# Edits to a nanobody directed at ubiquitin-like small modifier protein 1

Target, ubiquitin-like small modifier protein 1 from Candidatus Binatus sp.: MSIAMVFHLPSALRRFAGDNEVVEMGLALDVRMTISDAFVMLGGDYPAIRQRVLDDQNNIRRHVNVFVNGENVRFMQGGQTQVSNDSEVWIYPALSGG

Starting nanobody (VHH): QVQLVESGGGLVQAGGTLKLSCAASGSTSRIYYMAWYRQAPGKQRELVASILISGRKEYADSVKGRFTISKDNAENTLYLRMNSLKPEDTAVYYCKADQERGRSSYEYWGQGTQVTVSS

Co-folded model of the target and the binder:
Amino acid sequence: MSIAMVFHLPSALRRFAGDNEVVEMGLALDVRMTISDAFVMLGGDYPAIRQRVLDDQNNIRRHVNVFVNGENVRFMQGGQTQVSNDSEVWIYPALSGG
Amino acid sequence: QVQLVESGGGLVQAGGTLKLSCAASGSTSRIYYMAWYRQAPGKQRELVASILISGRKEYADSVKGRFTISKDNAENTLYLRMNSLKPEDTAVYYCKADQERGRSSYEYWGQGTQVTVSS
Repeated sequence: MSIAMVFHLPSALRRFAGDNEVVEMGLALDVRMTISDAFVMLGGDYPAIRQRVLDDQNNIRRHVNVFVNGENVRFMQGGQTQVSNDSEVWIYPALSGG
Repeated sequence: QVQLVESGGGLVQAGGTLKLSCAASGSTSRIYYMAWYRQAPGKQRELVASILISGRKEYADSVKGRFTISKDNAENTLYLRMNSLKPEDTAVYYCKADQERGRSSYEYWGQGTQVTVSS
């Protein structure tokens, strides 16, 4: 069984992933990437999710909170935070007014 | 299935330049990582340079400033331009690609191309 990176989607984003609460993405064990890279990769199948998380310079949008393994990346290396094939990612986009 | 075919290796004098190519064919969608590795006789295979689907590039310290990785997405071809070659760059150079399929990642390797740098 492959180990896959897991993205836990808030209700507002599930409609872009077939109403799934979770999206899994397989990574090779020896590949290093940042959380921003991971969202670029995710955007191959889920462009609307990428667009709501990343700006056009591939930075995490100001009002979107991303947690990797329980830690808010804003208090780590932001979009440059390292992730691996067993990372769990939680996304809390800014939904004020909506 | 993905097939990778390297070319561009050869014999060159120290200080010279070579450009390696790796043509990818077959079911090439969802390739998220491509890289050049090399292996000298009696040594373990080592990463030389890599490029992610995001465009992020990484280089081994021993080649920084001398080697440049690039990818032509229209041709599905990975390149390695090697400048200021040294005898210690002598190795078989291999192309690698990693392809994402849902929960799994599959790796593919080329047959390798020999680079020999004479002093």

The site combined a hydrophobic patch on the target (L27, A28, V31, M33, M41) with charged residues (E24, D30, R32, D37, D45), and all three binder CDRs touched it. Numbering is sequential along each chain rather than by an antibody scheme. All structures and binding outcomes were computed, not measured. Each variant was made from, and compared with, the best design so far, called the incumbent.

## 1. I53Y/S105L

I53Y/S105L was predicted to bind far more loosely than the starting design. Binder I53 (CDR2) had packed against target M41, and S105 (CDR3) against target L27 and A28. The variant could not be placed reliably. Either larger side chain may have crowded the interface.

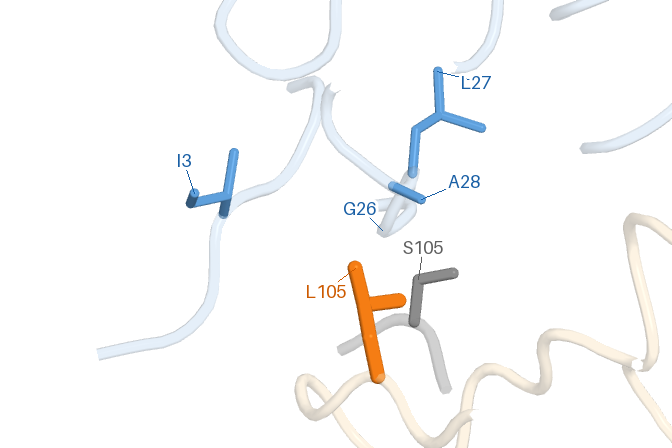
S105L beside target I3, G26, L27 and A28, with the old side chain gray, the new one orange and target residues blue. Dashes in these pictures mark polar contacts in a single prediction; the text follows the consensus of the predictions, so the two can differ.

## 2. R30E/Y32F

With R30E/Y32F, predicted engagement faded sharply. In CDR1, R30 had formed a salt bridge with target D45, while Y32 lay against target L27, V31, M33 and M41 and hydrogen-bonded to the A28 backbone. No dependable pose emerged. Glutamate could repel D45 and phenylalanine lacks the hydroxyl, so either edit might have been responsible.

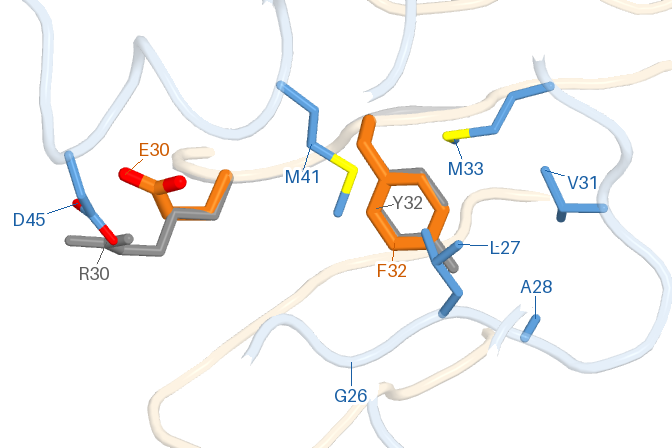
R30E/Y32F laid onto the incumbent's pose, near target L27, A28, M41 and D45.

## 3. Y32I

Y32I greatly lowered predicted affinity and left the binding mode uncertain. Isoleucine is hydrophobic but has neither a ring nor a hydroxyl. This single edit suggested that the target patch needed tyrosine's shape, its hydrogen bond to A28, or both.

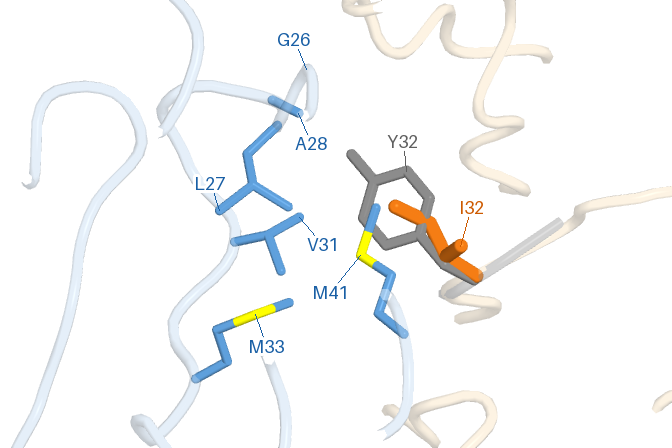
Y32I laid onto the incumbent's pose, near target L27, A28, V31, M33 and M41.

## 4. Y32V/L52P

Y32V/L52P was predicted to bind far worse, and its placement was unresolved. Valine again removed the tyrosine ring and hydroxyl. Proline replaced a CDR2 leucine that had rested on target M33 and D37, and may also have distorted the loop.

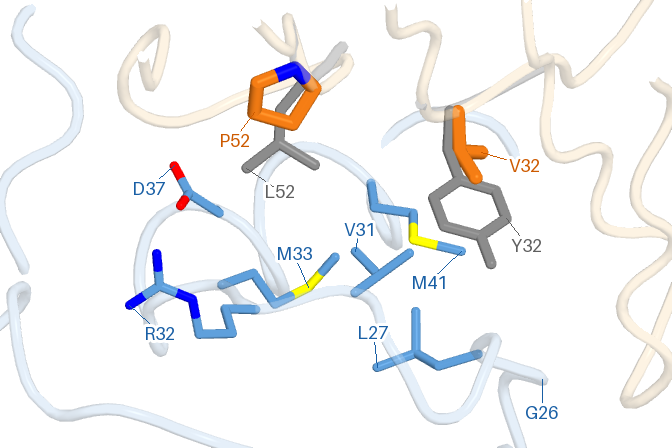
Y32V/L52P laid onto the incumbent's pose, near target L27, V31, M33, D37 and M41.

## 5. D98Y

D98Y was predicted to bind more tightly and became the incumbent. Binder D98 (CDR3) had sat close to the like charge of target D30. Tyrosine instead hydrogen-bonded to D30 and packed against target A28, D30 and V31, plausibly turning repulsion into attraction. Binder R56 also traded its hydrogen bonds with target T34 and Q80 for one to the R32 backbone.

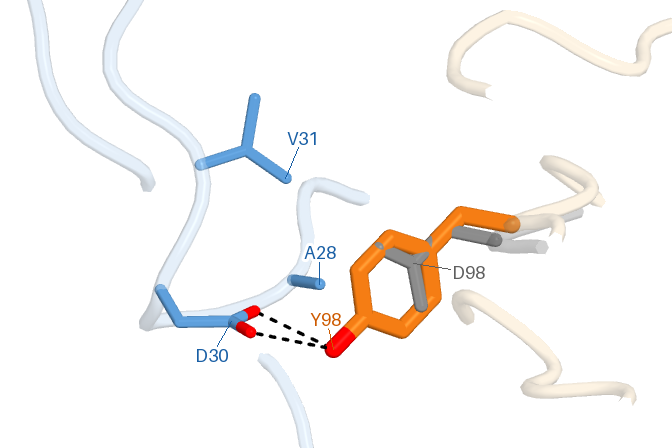
D98Y beside target A28, D30 and V31.

## 6. L52D

Predicted engagement fell steeply with L52D, which yielded no trustworthy pose. Binder L52 had lain against target D37, so aspartate probably brought two negative charges together while removing nonpolar surface.

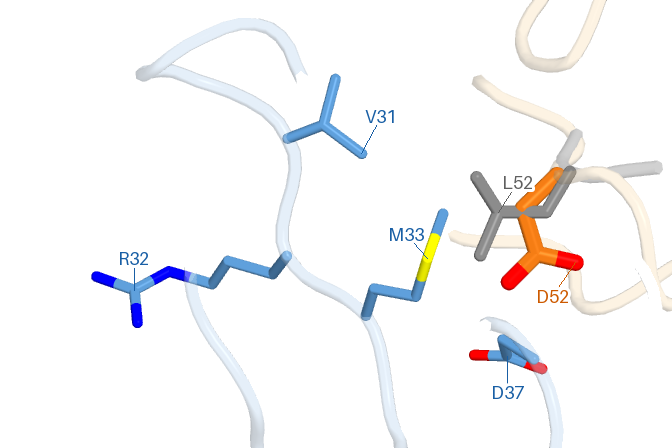
L52D laid onto the incumbent's pose, near target V31, R32, M33 and D37.

## 7. R30H/L52Y

R30H/L52Y greatly raised predicted affinity and became the incumbent. Binder H30 still packed against target D45, with a hydrogen bond replacing the salt bridge. Where leucine had touched only target D37, Y52 also covered R32 and M33 and hydrogen-bonded to the R32 backbone. Binder E100 lost contact with target G26 and its closeness to the like-charged D45, although binder E107 approached target D30. The broader tyrosine contact was a plausible benefit, but neither edit was tested alone.

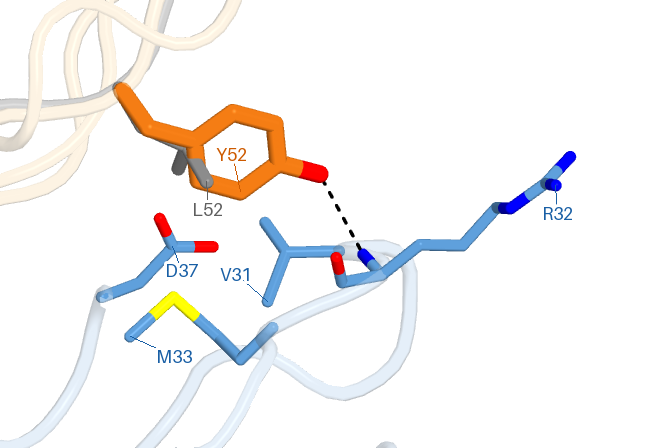
L52Y beside target V31, R32, M33 and D37.

## 8. Y98W/G102S

Y98W/G102S was predicted to bind far worse and could not be positioned with confidence. Binder Y98 had packed and hydrogen-bonded at target D30, and G102 (CDR3) had made a backbone-to-backbone hydrogen bond with target G26. Tryptophan may have been too bulky, or serine may have disfavored a loop shape open to glycine.

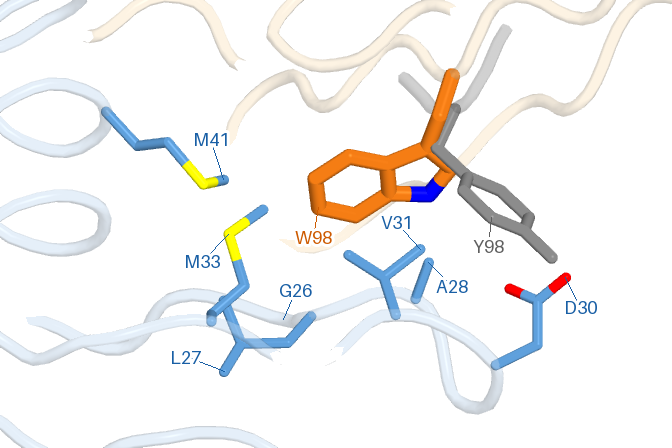
Y98W beside target A28, D30, V31 and neighboring residues.

## 9. Y32K/R103E

Y32K/R103E was computed to bind far more loosely, without a settled pose. Lysine put a charge where tyrosine had met hydrophobic target L27, M33 and M41. Binder R103 (CDR3) had packed against target A4 and E24 and formed a salt bridge with E24, which glutamate would be expected to repel.

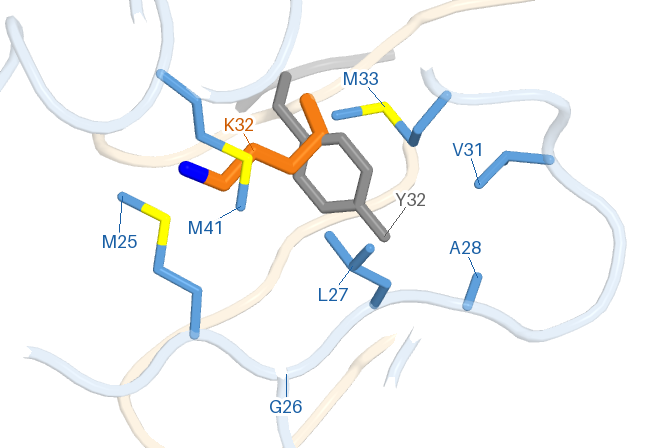
Y32K laid onto the incumbent's pose, near target L27, A28, M33 and M41.

## 10. Y33T/Y52W

Modelled engagement weakened greatly with Y33T/Y52W. Binder Y33 (CDR1) had packed against target V31, whereas threonine made no lasting contact. W52 lay on target V31, R32 and M33 but lost the D37 contact and the backbone hydrogen bond. Binder R56 and E58 lost their bonds to target R32, S54 no longer packed on D37, and E100 again neared D45. Either edit could have unsettled CDR2.

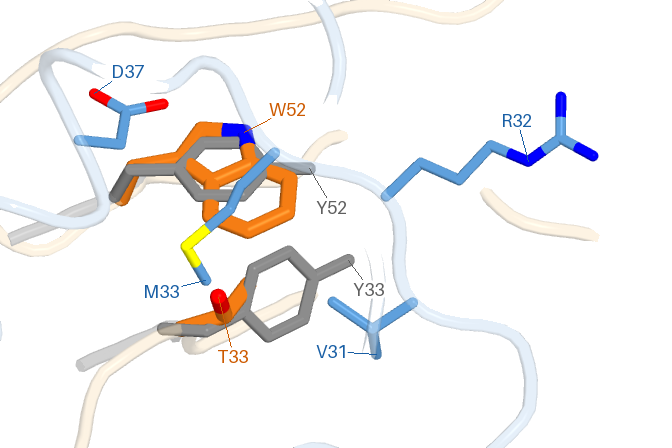
Y33T/Y52W beside target V31, R32, M33 and D37.

## 11. R56N

R56N sharply reduced predicted affinity. Binder R56 (CDR2) had joined the target R32 backbone by a hydrogen bond and D37 by a salt bridge. The shorter, neutral asparagine only grazed target T34 and D37. The salt bridge from binder E58 to target R32 also disappeared, as did some packing by binder Y33 and Y52, suggesting that arginine supported its neighbors.

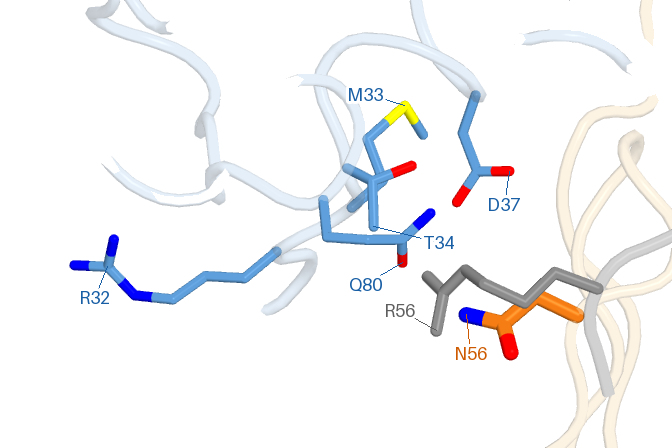
R56N beside target R32, T34, D37 and Q80.

## 12. E58Q/R103F

E58Q/R103F was expected to bind far worse. Binder Q58 (CDR2) merely brushed target R32, and F103 packed against target I3 and E24. Both neutral replacements gave up salt bridges, to R32 and E24 respectively, and the new packing apparently did not compensate. Binder Y32 also lost contact with target L27.

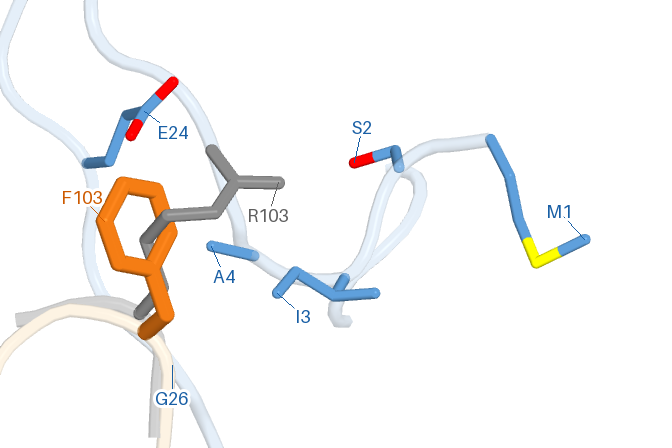
R103F beside target I3, A4, E24 and neighboring residues.

## 13. S54F/S105H

S54F/S105H was predicted to be a far looser binder. In CDR2, F54 kept serine's packing on target D37 and V40 and reached M33, but lost the hydrogen bond to D37. H105 added target S2 to its L27 and A28 contacts. Binder Y32, Y33 and Y52 each lost some packing, so the added bulk may have displaced them.

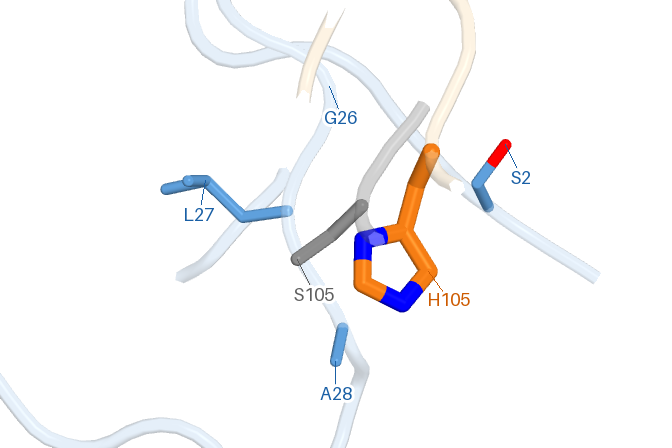
S105H beside target S2, G26, L27 and A28.

## 14. Y52R/R56K

Predicted engagement dropped sharply with Y52R/R56K. Binder R52 retained the hydrogen bond and packing at target R32 but lost M33 and D37. K56, though still positive, held no persistent contact, and the salt bridge from binder E58 to target R32 vanished. Charge alone seemed insufficient at position 56, although the accompanying edit confounded that reading.

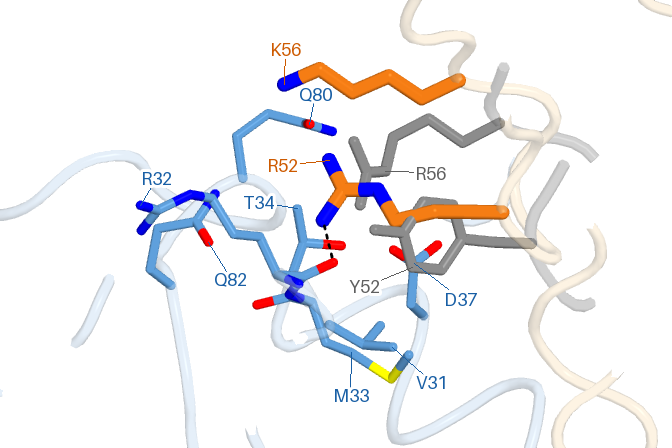
Y52R/R56K beside target R32, M33, T34 and D37.

## 15. Y33Q

Y33Q greatly lowered computed affinity. Glutamine still packed against target V31, and binder E100 regained target G26, but binder E58 lost its salt bridge with target R32. A polar side chain may suit V31 poorly, though the contacts did not fully explain so large a decline.

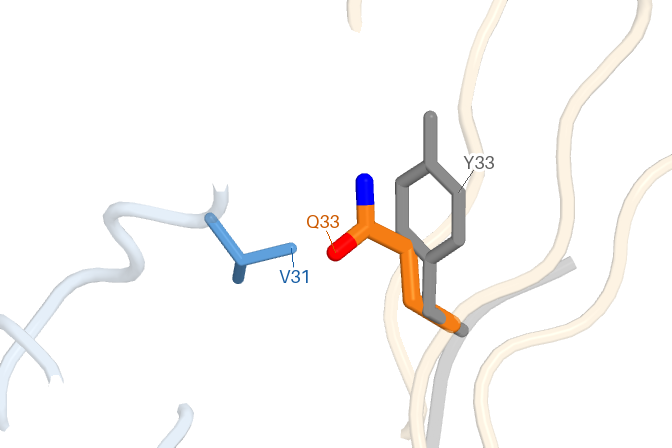
Y33Q beside target V31.

## 16. R103W

R103W was predicted to bind far worse. Tryptophan only skimmed target A4 and G26, the salt bridge to E24 was gone, and binder S105 lost target L27. As with glutamate and phenylalanine here, the missing positive charge was a likely cause, and this time the edit stood alone.

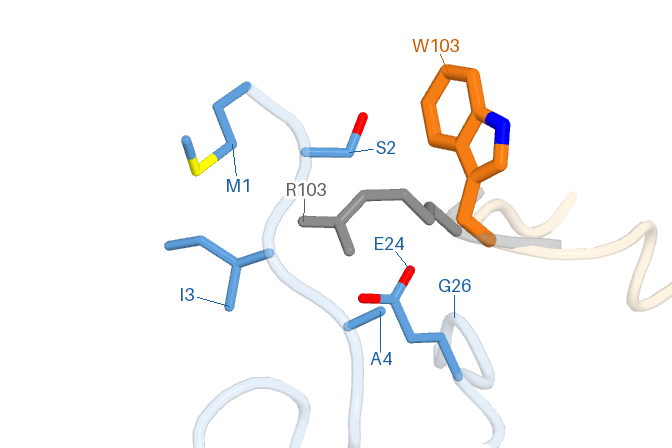
R103W beside target A4, E24, G26 and neighboring residues.

## 17. Y33V/E100N

Y33V/E100N was predicted to bind more tightly and became the incumbent. Binder V33 kept a nonpolar contact with target V31. In CDR3, N100 lost glutamate's packing on target M25, kept M41 and gained a hydrogen bond to the G26 backbone. That bond and the removal of an acid from an acidic neighborhood may have helped, but the edits were not separated.

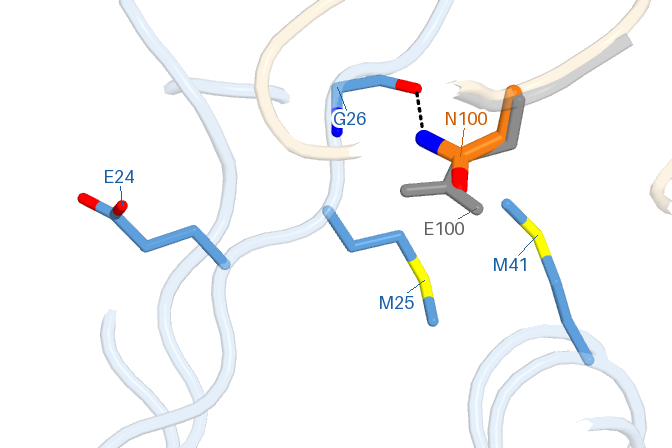
E100N beside target E24, M25, G26 and M41.

## The final design

The best design overall was variant 17, carrying R30H/Y33V/L52Y/D98Y/E100N. Its interface was modelled with confidence, and it was predicted to bind far better than the starting design.

Final sequence: QVQLVESGGGLVQAGGTLKLSCAASGSTSHIYVMAWYRQAPGKQRELVASIYISGRKEYADSVKGRFTISKDNAENTLYLRMNSLKPEDTAVYYCKAYQNRGRSSYEYWGQGTQVTVSS

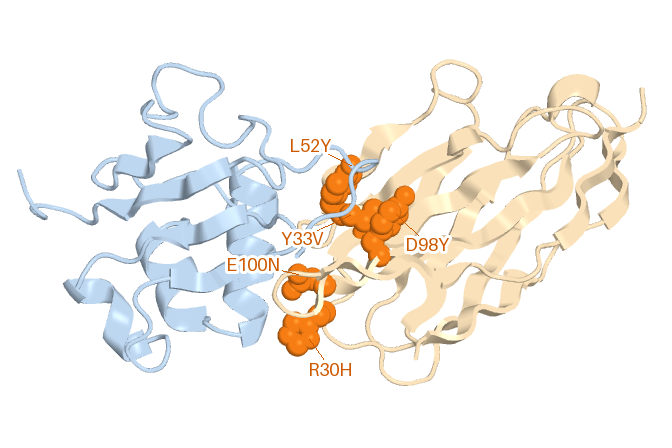
The final complex, with the target pale blue, the binder pale orange and side chains that differ from the start as orange spheres.

## What the target wants

The predictions favored tyrosines that both pack and hydrogen-bond: binder Y32 on the hydrophobic patch and A28 backbone, Y52 across target R32, M33 and D37, and Y98 at target D30. Around them they favored complementary charges, with binder R56 facing target D37, R103 facing E24 and E58 facing R32. The salt bridge from binder K96 to target D30 persisted but was never tested.

With less certainty, because the edits were paired, they favored histidine at binder position 30 against target D45, a nonpolar residue at 33 against V31, and asparagine at 100 by the G26 backbone. Binder I53, S54, G102 and S105 were enlarged only in paired variants, all of which fared poorly.

The predictions argued against replacing binder Y32, placing acids near target aspartates or glutamates, and trading the arginines at binder positions 56 and 103 for neutral side chains.